# Mutating a minibinder against an antibiotic biosynthesis monooxygenase

The target is an antibiotic biosynthesis monooxygenase from Actinomycetes, or possibly one domain of it. Its binding site is mostly helical, bordered by loop and strand residues.

Target sequence: MEFVVIAQYRAREGEAERVAEALAEMVAPTRAEQGNLDYQVFRDPKDPSLFVLFERYADADAFDAHRATPHFGAWLAGVVLPALDDRIRLDLVPLGAYQP

Starting minibinder, 63 residues: SKYFTEEEIEELEEAFENGDYEKAEKIIEYFAEKMKDDPKAFPKFIIERFQDSPAFQEFLKSL

Folding the sequences together gives this model.
């Protein structure tokens, strides 16, 4: 069953560009993961401190594997998350996840 | 190495091993700030020092 993650990150004052650069580093290596189906990062055009991530994985185990990768530890855990004022994460499945 | 003493690195390792993730996050913020002028230095340090640490991997699962 596809596992979908939508995350909202609000960078602390002065940190927005560092967060943006670290998130950019995440894109290519995440998309290269066997279980990743999509990974997109968005930025609010009127609030440069606000970022939204849209992520799709083959299943929940694939998301667990994503969090064990070197790029997650180095960029997300090491740079992005410590620089945030706030974060929200929604763990989702498609409404039509059951298909014959 | 040139950014941190052995004692500072051991403090972070101990925080991971003890599951004291509030302390670990504060130390990570401190380390990231010291390496702020070289944005790839801290990511590289994390990979070289901690990626294979089971305690660090457990911390990542909490995120």
């Amino acid at each position: 069953m596809e596992f979908v993650v939508i995350a909202q990150y609000r960078a602390r004052e002065g940190e927005a560009e560092r967060v943006a650069e670290a998130l950019a580093e995440m894109v290519a290596p995440t998309r290269a993961e066997q279980g990743n189906l999509d990974y997109q990062v968005f930025r609010d055009p009127k609030d440069p401190s606000l970022f939204v991530l849209f992520e799709r994985y083959a299943d929940a185990d694939a998301f667990d594997a994503h969090r064990a990768t070197p790029h997650f530890g180095a960029w997300l855990a090491g740079v992005v998350l410590p620089a945030l004022d706030d974060r929200i994460r929604l763990d989702l499945v498609p409404l039509g996840a059951y298909q014959p | 190495s040139k950014y941190f003493t052995e004692e500072e690195i051991e403090e972070l390792e101990e925080a991971f091993e003890n599951g004291d993730y509030e302390k670990a996050e504060k130390i990570i913020e401190y380390f990231a700030e010291k390496m702020k002028d070289d944005p790839k230095a801290f990511p590289k340090f994390i990979i070289e020092r901690f990626q294979d640490s089971p305690a660090f991997q457990e911390f990542l699962k909490s995120l």

Every structure and effect described here is a prediction, and none rests on a binding measurement.

The site centres on the target stretch from R67 to P82, which offers nonpolar side chains such as P70, F72, W75 and V79 alongside the small G73, A74 and G78. The binder covers it mainly with helices 3 and 4. Each variant is made from the best design so far, called the incumbent, and compared with it. Mutations always refer to the binder.

## I47H

In helix 3, I47 rests against target P70 and A74. With histidine in its place, predicted binding is weaker, and the starting design remains the incumbent. The variant cannot be placed reliably on the target, but a polar ring is plausibly a poor substitute for isoleucine on this nonpolar patch.

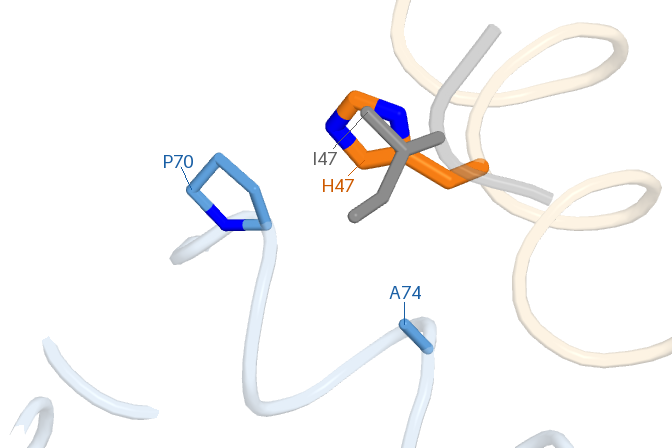
I47H beside target P70 and A74, with the old side chain in gray, the new one in orange and target residues in blue. In every panel, a dashed line is a polar contact in that particular model; only those that persist from model to model count as bonds in the text.

## P39T/F42L

Both positions lie in helix 3, where P39 grazes target W75 and F42 covers target G78. The pair ranks worse and is dropped.

T39 makes only glancing contact with target R18, E21, W75 and V79, while L42 still covers G78. Farther away, binder Q51 loses its hydrogen bond to the backbone of target A68. That may reflect a shift in how the binder sits, though this variant alone cannot assign it to either mutation.

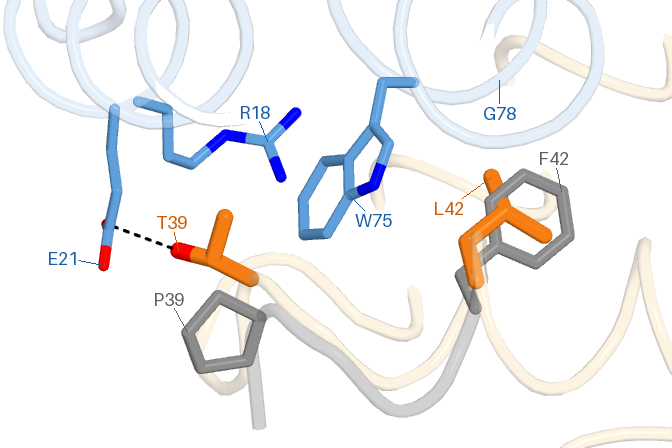
P39T/F42L with target R18, E21, W75 and G78.

## K40R/I47H

K40, which leans on target W75 from helix 3, becomes arginine, and histidine again replaces I47 over target P70 and A74. Predicted affinity is much lower, so neither is kept. The drop exceeds that of I47H alone, suggesting that arginine adds a cost in this setting, but there is no dependable model of the complex to show why.

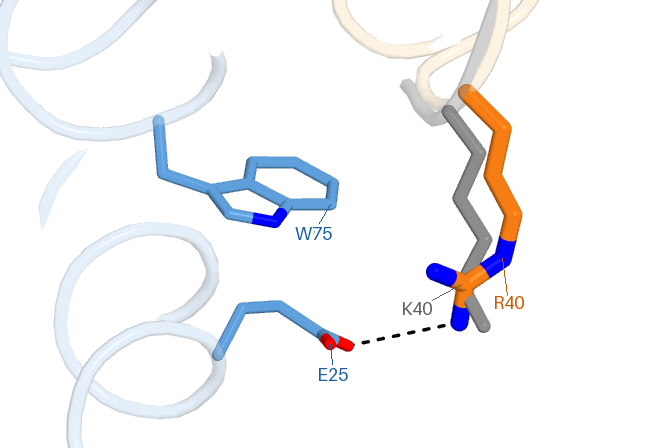
K40R with target E25 and W75.

## F42L

Here the ring over target G78 is exchanged for leucine with no other mutation. Predicted binding is essentially unchanged, and the incumbent stays. Leucine preserves the G78 contact, so a smaller nonpolar group seems sufficient. The earlier loss with P39T/F42L therefore points to P39T, alone or in that pairing.

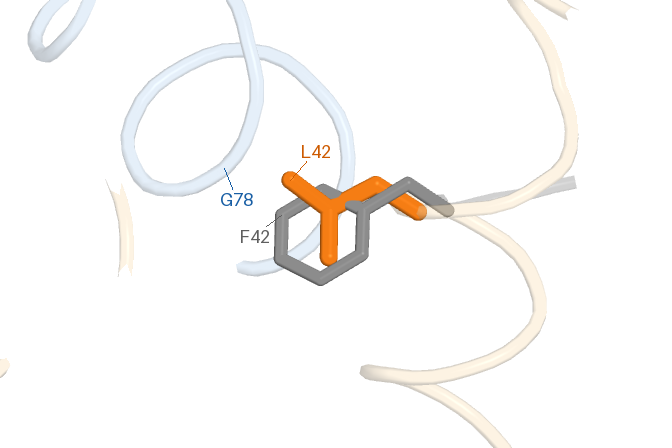
F42L next to target G78.

## F42N/Q51W

Asparagine replaces F42 over target G78. Tryptophan replaces Q51, a loop residue that touches target P70 and hydrogen-bonds to the backbone of target A68. The combination is predicted to impair binding severely and is discarded.

Its placement is uncertain. Putting a polar amide at a nonpolar contact and a bulky ring in the loop could each be responsible.

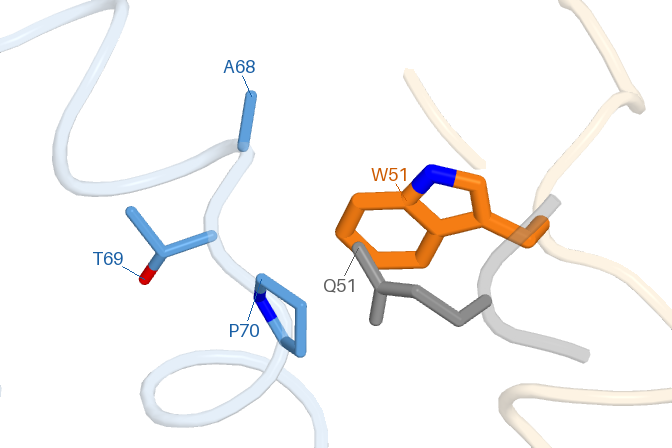
Q51W with target A68, T69 and P70.

## E29F/F42H/Q57V

These mutations span three helices: E29 in helix 2 meets target P82, F42 in helix 3 meets target G78, and Q57 in helix 4 meets target A68. The variant ranks far worse, leaving the incumbent in place. With no trustworthy bound arrangement and three simultaneous changes, the cause cannot be located.

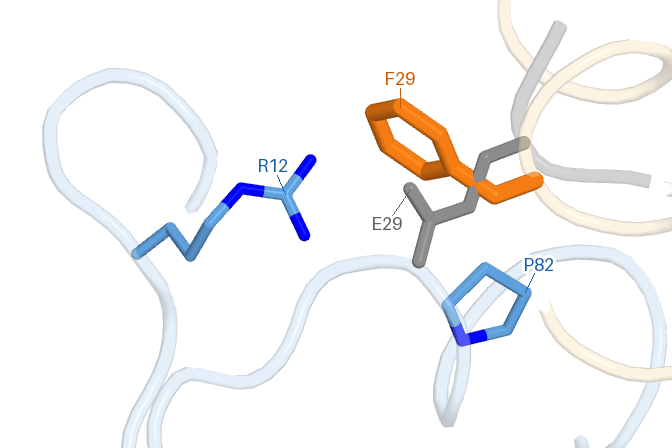
E29F with target R12 and P82.

## L60I/L63M

L60 in helix 4 lies against target F72 and G73. The terminal L63 nestles among target F72, A77 and L81 and forms backbone hydrogen bonds with target R87 and R89. Predicted binding becomes far weaker, and both leucines are retained.

The new contacts cannot be read with confidence. Since both replacements are nonpolar, side-chain shape probably matters at one or both positions.

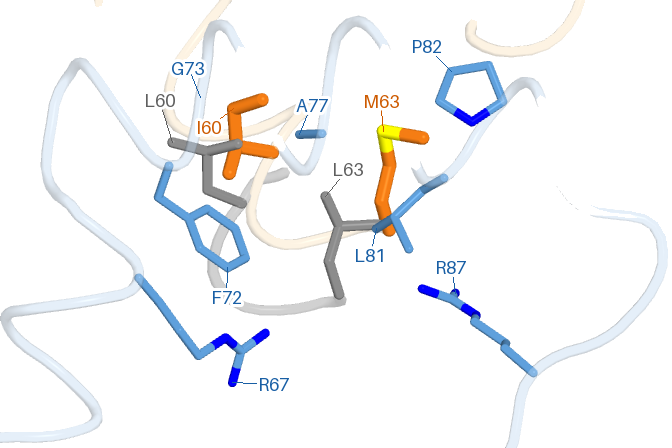
L60I/L63M amid target R67, F72, G73, A77, L81, P82 and R87.

## K61E

K61 in helix 4 makes a backbone hydrogen bond with target R67. Reversing its charge is predicted to diminish binding sharply, so lysine stays.

No reliable complex emerges, and the original contact does not explain the loss: glutamate has the same backbone and might even be expected to attract arginine. Extra negative charge on an already acidic binder is one possible cause.

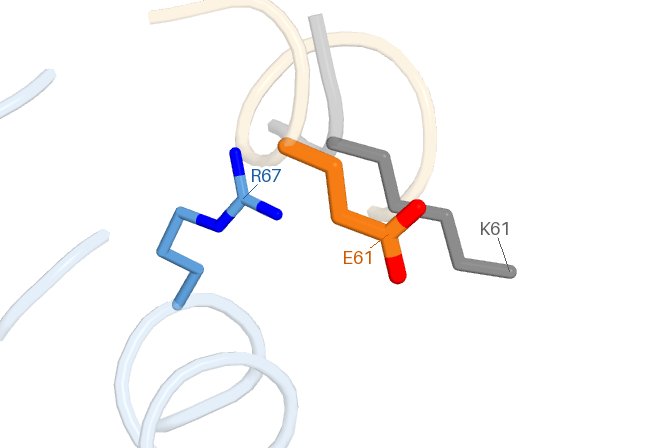
K61E near target R67, with the variant superimposed on the earlier design's pose.

## Q51E

Glutamate keeps the shape of Q51, the loop residue that contacts target P70 and bonds to the backbone of target A68. This variant has much lower predicted affinity and is set aside.

Its binding geometry is unresolved. A likely difficulty is that a charged carboxylate is costly to pull out of water against proline and backbone, and unlike an amide it cannot donate a hydrogen bond.

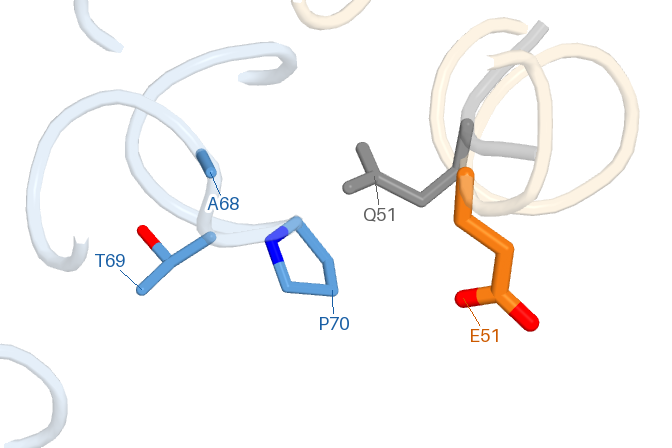
Q51E with target A68, T69 and P70.

## P39T/K40R/P43A

All three helix 3 residues face target W75. P39 skims it, K40 leans on it, and P43 touches it along with target A74 and V79. Predicted binding is stronger, and this variant becomes the incumbent.

T39 now sits against target W75 and V79, R40 adds a salt bridge to target E25, and A43 keeps only the W75 contact. Binder F42 gains contact with target V79, while binder E29 leaves target P82. Removing two prolines may let the helix settle differently. P39T and K40R each appeared in a losing variant, so their value seems to depend on context, and no single mutation can take the credit.

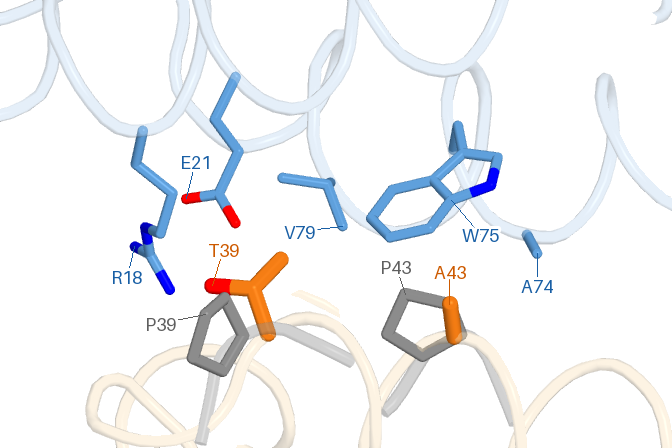
P43A and P39T with target R18, E21, A74, W75 and V79.

## E33N/S62T

E33 in helix 2 holds its negative charge close to that of target E15, while S62 in helix 4 has no consistent partner. The pair is predicted to improve binding and is carried forward.

N33 only brushes target E15 and R18, and T62 is similarly light on target R67. Relief of charge repulsion is the likeliest explanation, although a contribution from T62 cannot be excluded.

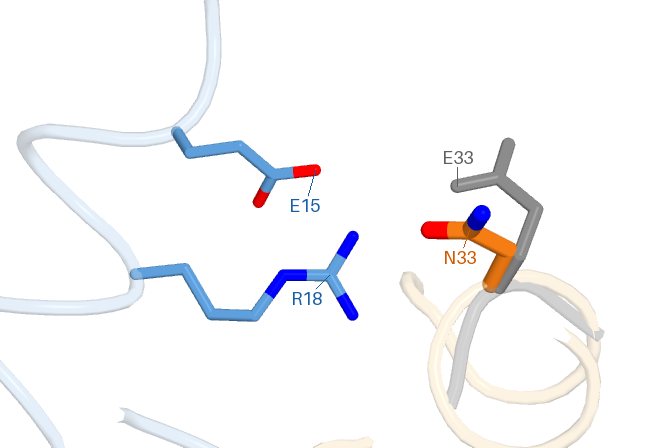
E33N with target E15 and R18.

## Q51G

Glycine removes the side chain with which Q51 reaches target A68 and P70. The result ranks far worse, and glutamine is kept.

G51 has no lasting contact with the target. Binder K36 gains a backbone hydrogen bond to target R18, but binder L63 loses its bond to target R87. Lost packing and a more flexible loop may together unsettle the interface.

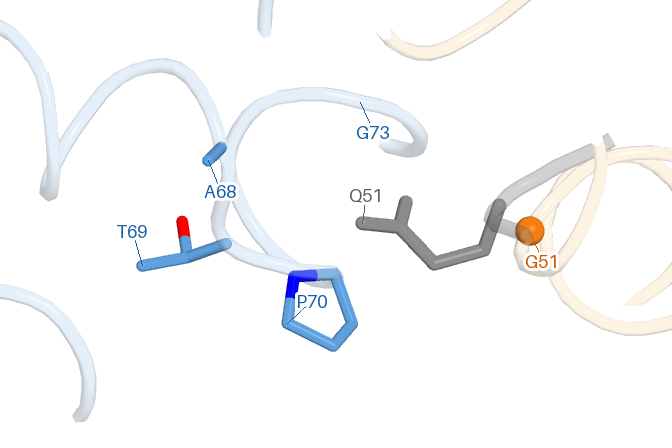
Q51G with target A68, T69, P70 and G73.

## F42Y

In the incumbent, F42 lies across target G78 and V79, and tyrosine adds a hydroxyl to that ring. Predicted affinity is higher, making this the new incumbent.

Y42 keeps both contacts and hydrogen-bonds to the backbone of target G78, although binder R40 no longer rests on target W75. Glycine leaves its backbone accessible, and reaching it without giving up nonpolar contact probably explains the gain. Leucine, neutral here earlier, offers no such bond.

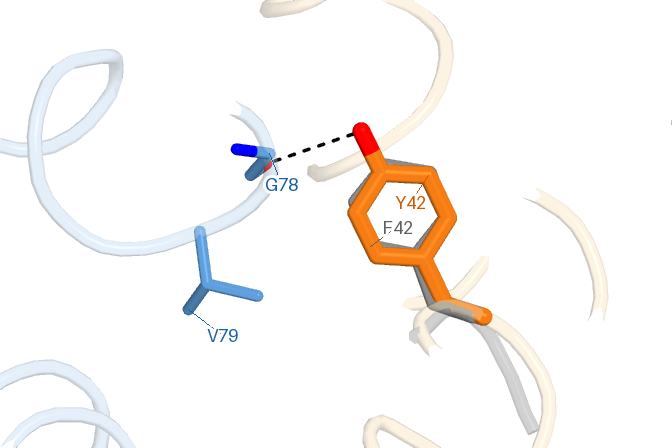
F42Y with target G78 and V79.

## L63F

Phenylalanine enlarges the terminal leucine, which fits among target F72, A77 and L81 and has backbone bonds with target R87 and R89. The mutation is predicted to impair binding and is not adopted.

F63 touches target F72, L81 and R87 and keeps the R89 bond, but the A77 contact and the R87 bond disappear. The ring may be too large to sit as leucine does.

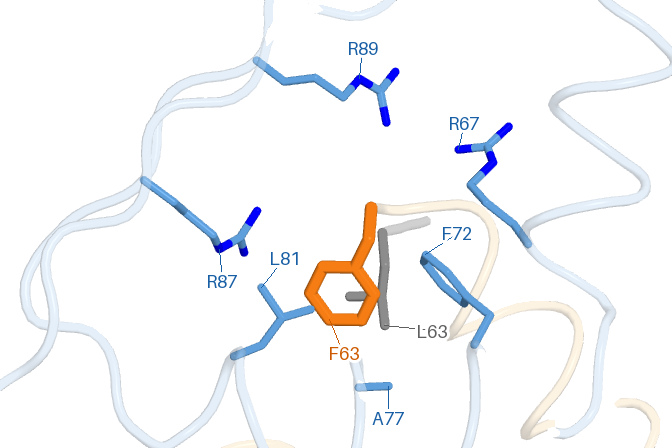
L63F with target R67, F72, A77, L81, R87 and R89.

## Q51N

Asparagine shortens by one carbon the side chain that meets target P70 and the backbone of target A68. The variant ranks about level with the incumbent, which keeps Q51.

N51 still touches P70 but lacks the hydrogen bond, so that bond appears dispensable. Taken with the glycine and glutamate results, this suggests that a neutral side chain against P70 matters more.

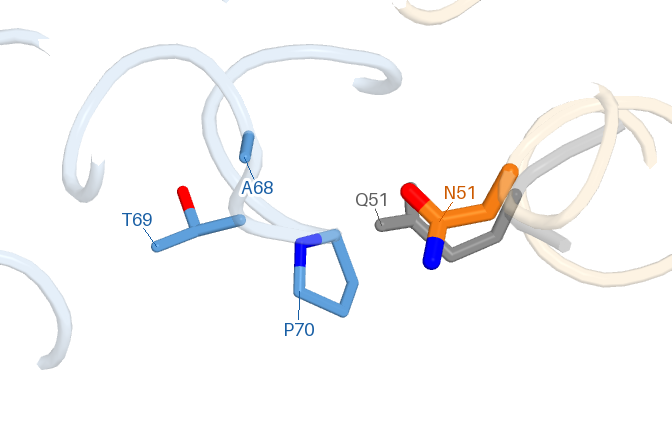
Q51N with target A68, T69 and P70.

## F4P

F4 lies in the binder's N-terminal loop and has no persistent contact with the target. Proline here is predicted to boost binding, and it joins the incumbent. P4 does not engage the target either, so contacts cannot explain the gain. An effect on the binder's own conformation is possible.

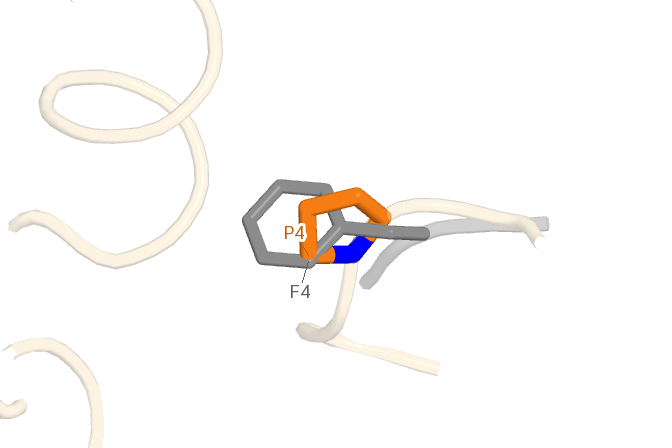
F4P, with no target residue near enough to be drawn.

## N33E/I47A/Q51E

N33 lightly touches target E15, I47 rests on target P70 and A74, and Q51 engages target A68 and P70. With all three replaced, predicted binding is weaker, and the incumbent stands.

E33 again brings like charge near target E15, A47 scarcely reaches target A74, and E51 has no stable partner. Binder T39 also loses target W75, while binder K36 gains a backbone bond to target R18. Repulsion and lost packing could both contribute. The penalty is milder than for Q51E alone in the starting design, perhaps because the intervening mutations make the interface more tolerant.

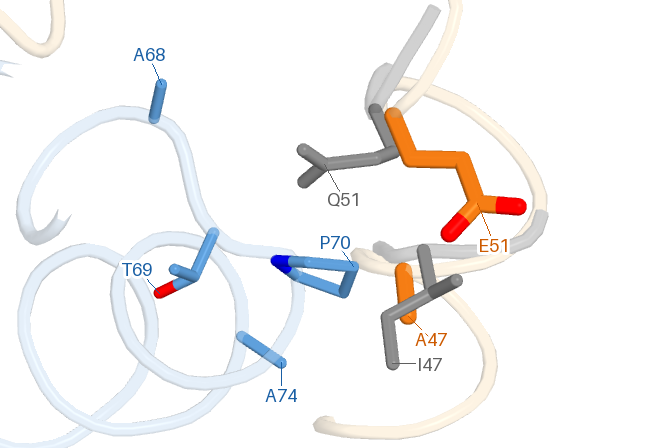
I47A and Q51E with target A68, T69, P70 and A74.

## The resulting design: F4P/E33N/P39T/K40R/F42Y/P43A/S62T

The best design overall is the incumbent established by F4P. It ranks far better than the starting design, and its interface is predicted with confidence.

Final sequence: SKYPTEEEIEELEEAFENGDYEKAEKIIEYFANKMKDDTRAYAKFIIERFQDSPAFQEFLKTL

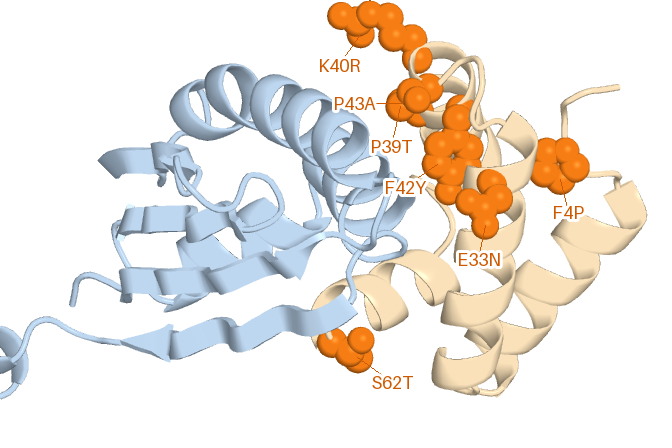
The whole final complex, with the target in pale blue, the binder in pale orange and side chains that differ from the start as orange spheres.

## What this target wants from a binder

The predictions favor closely fitted nonpolar contact along the target's helical surface. Binder I46 and I47 cover target A74, with I47 also on P70, while binder F56, L60 and L63 cover target F72, G73, A77 and L81 between them. Around target W75 and V79, the favored combination is binder T39, R40 and A43, with the arginine reaching target E25. Position 42 tolerates leucine but does best with tyrosine, which both covers target G78 and bonds to its backbone. Position 51 suits a neutral amide against target P70.

Polar contacts complete the rim. In the final model, binder E29 forms a salt bridge with target R12, and backbone hydrogen bonds link binder A32 to target R18, binder K61 to target R67, and binder L63 to target R87 and R89.

The predictions argue against histidine at binder position 47, glycine or glutamate at 51, glutamate at 61 and phenylalanine at 63. On the less direct evidence of combined mutations, they also favor keeping both C-terminal leucines and avoiding negative charge at position 33, opposite target E15.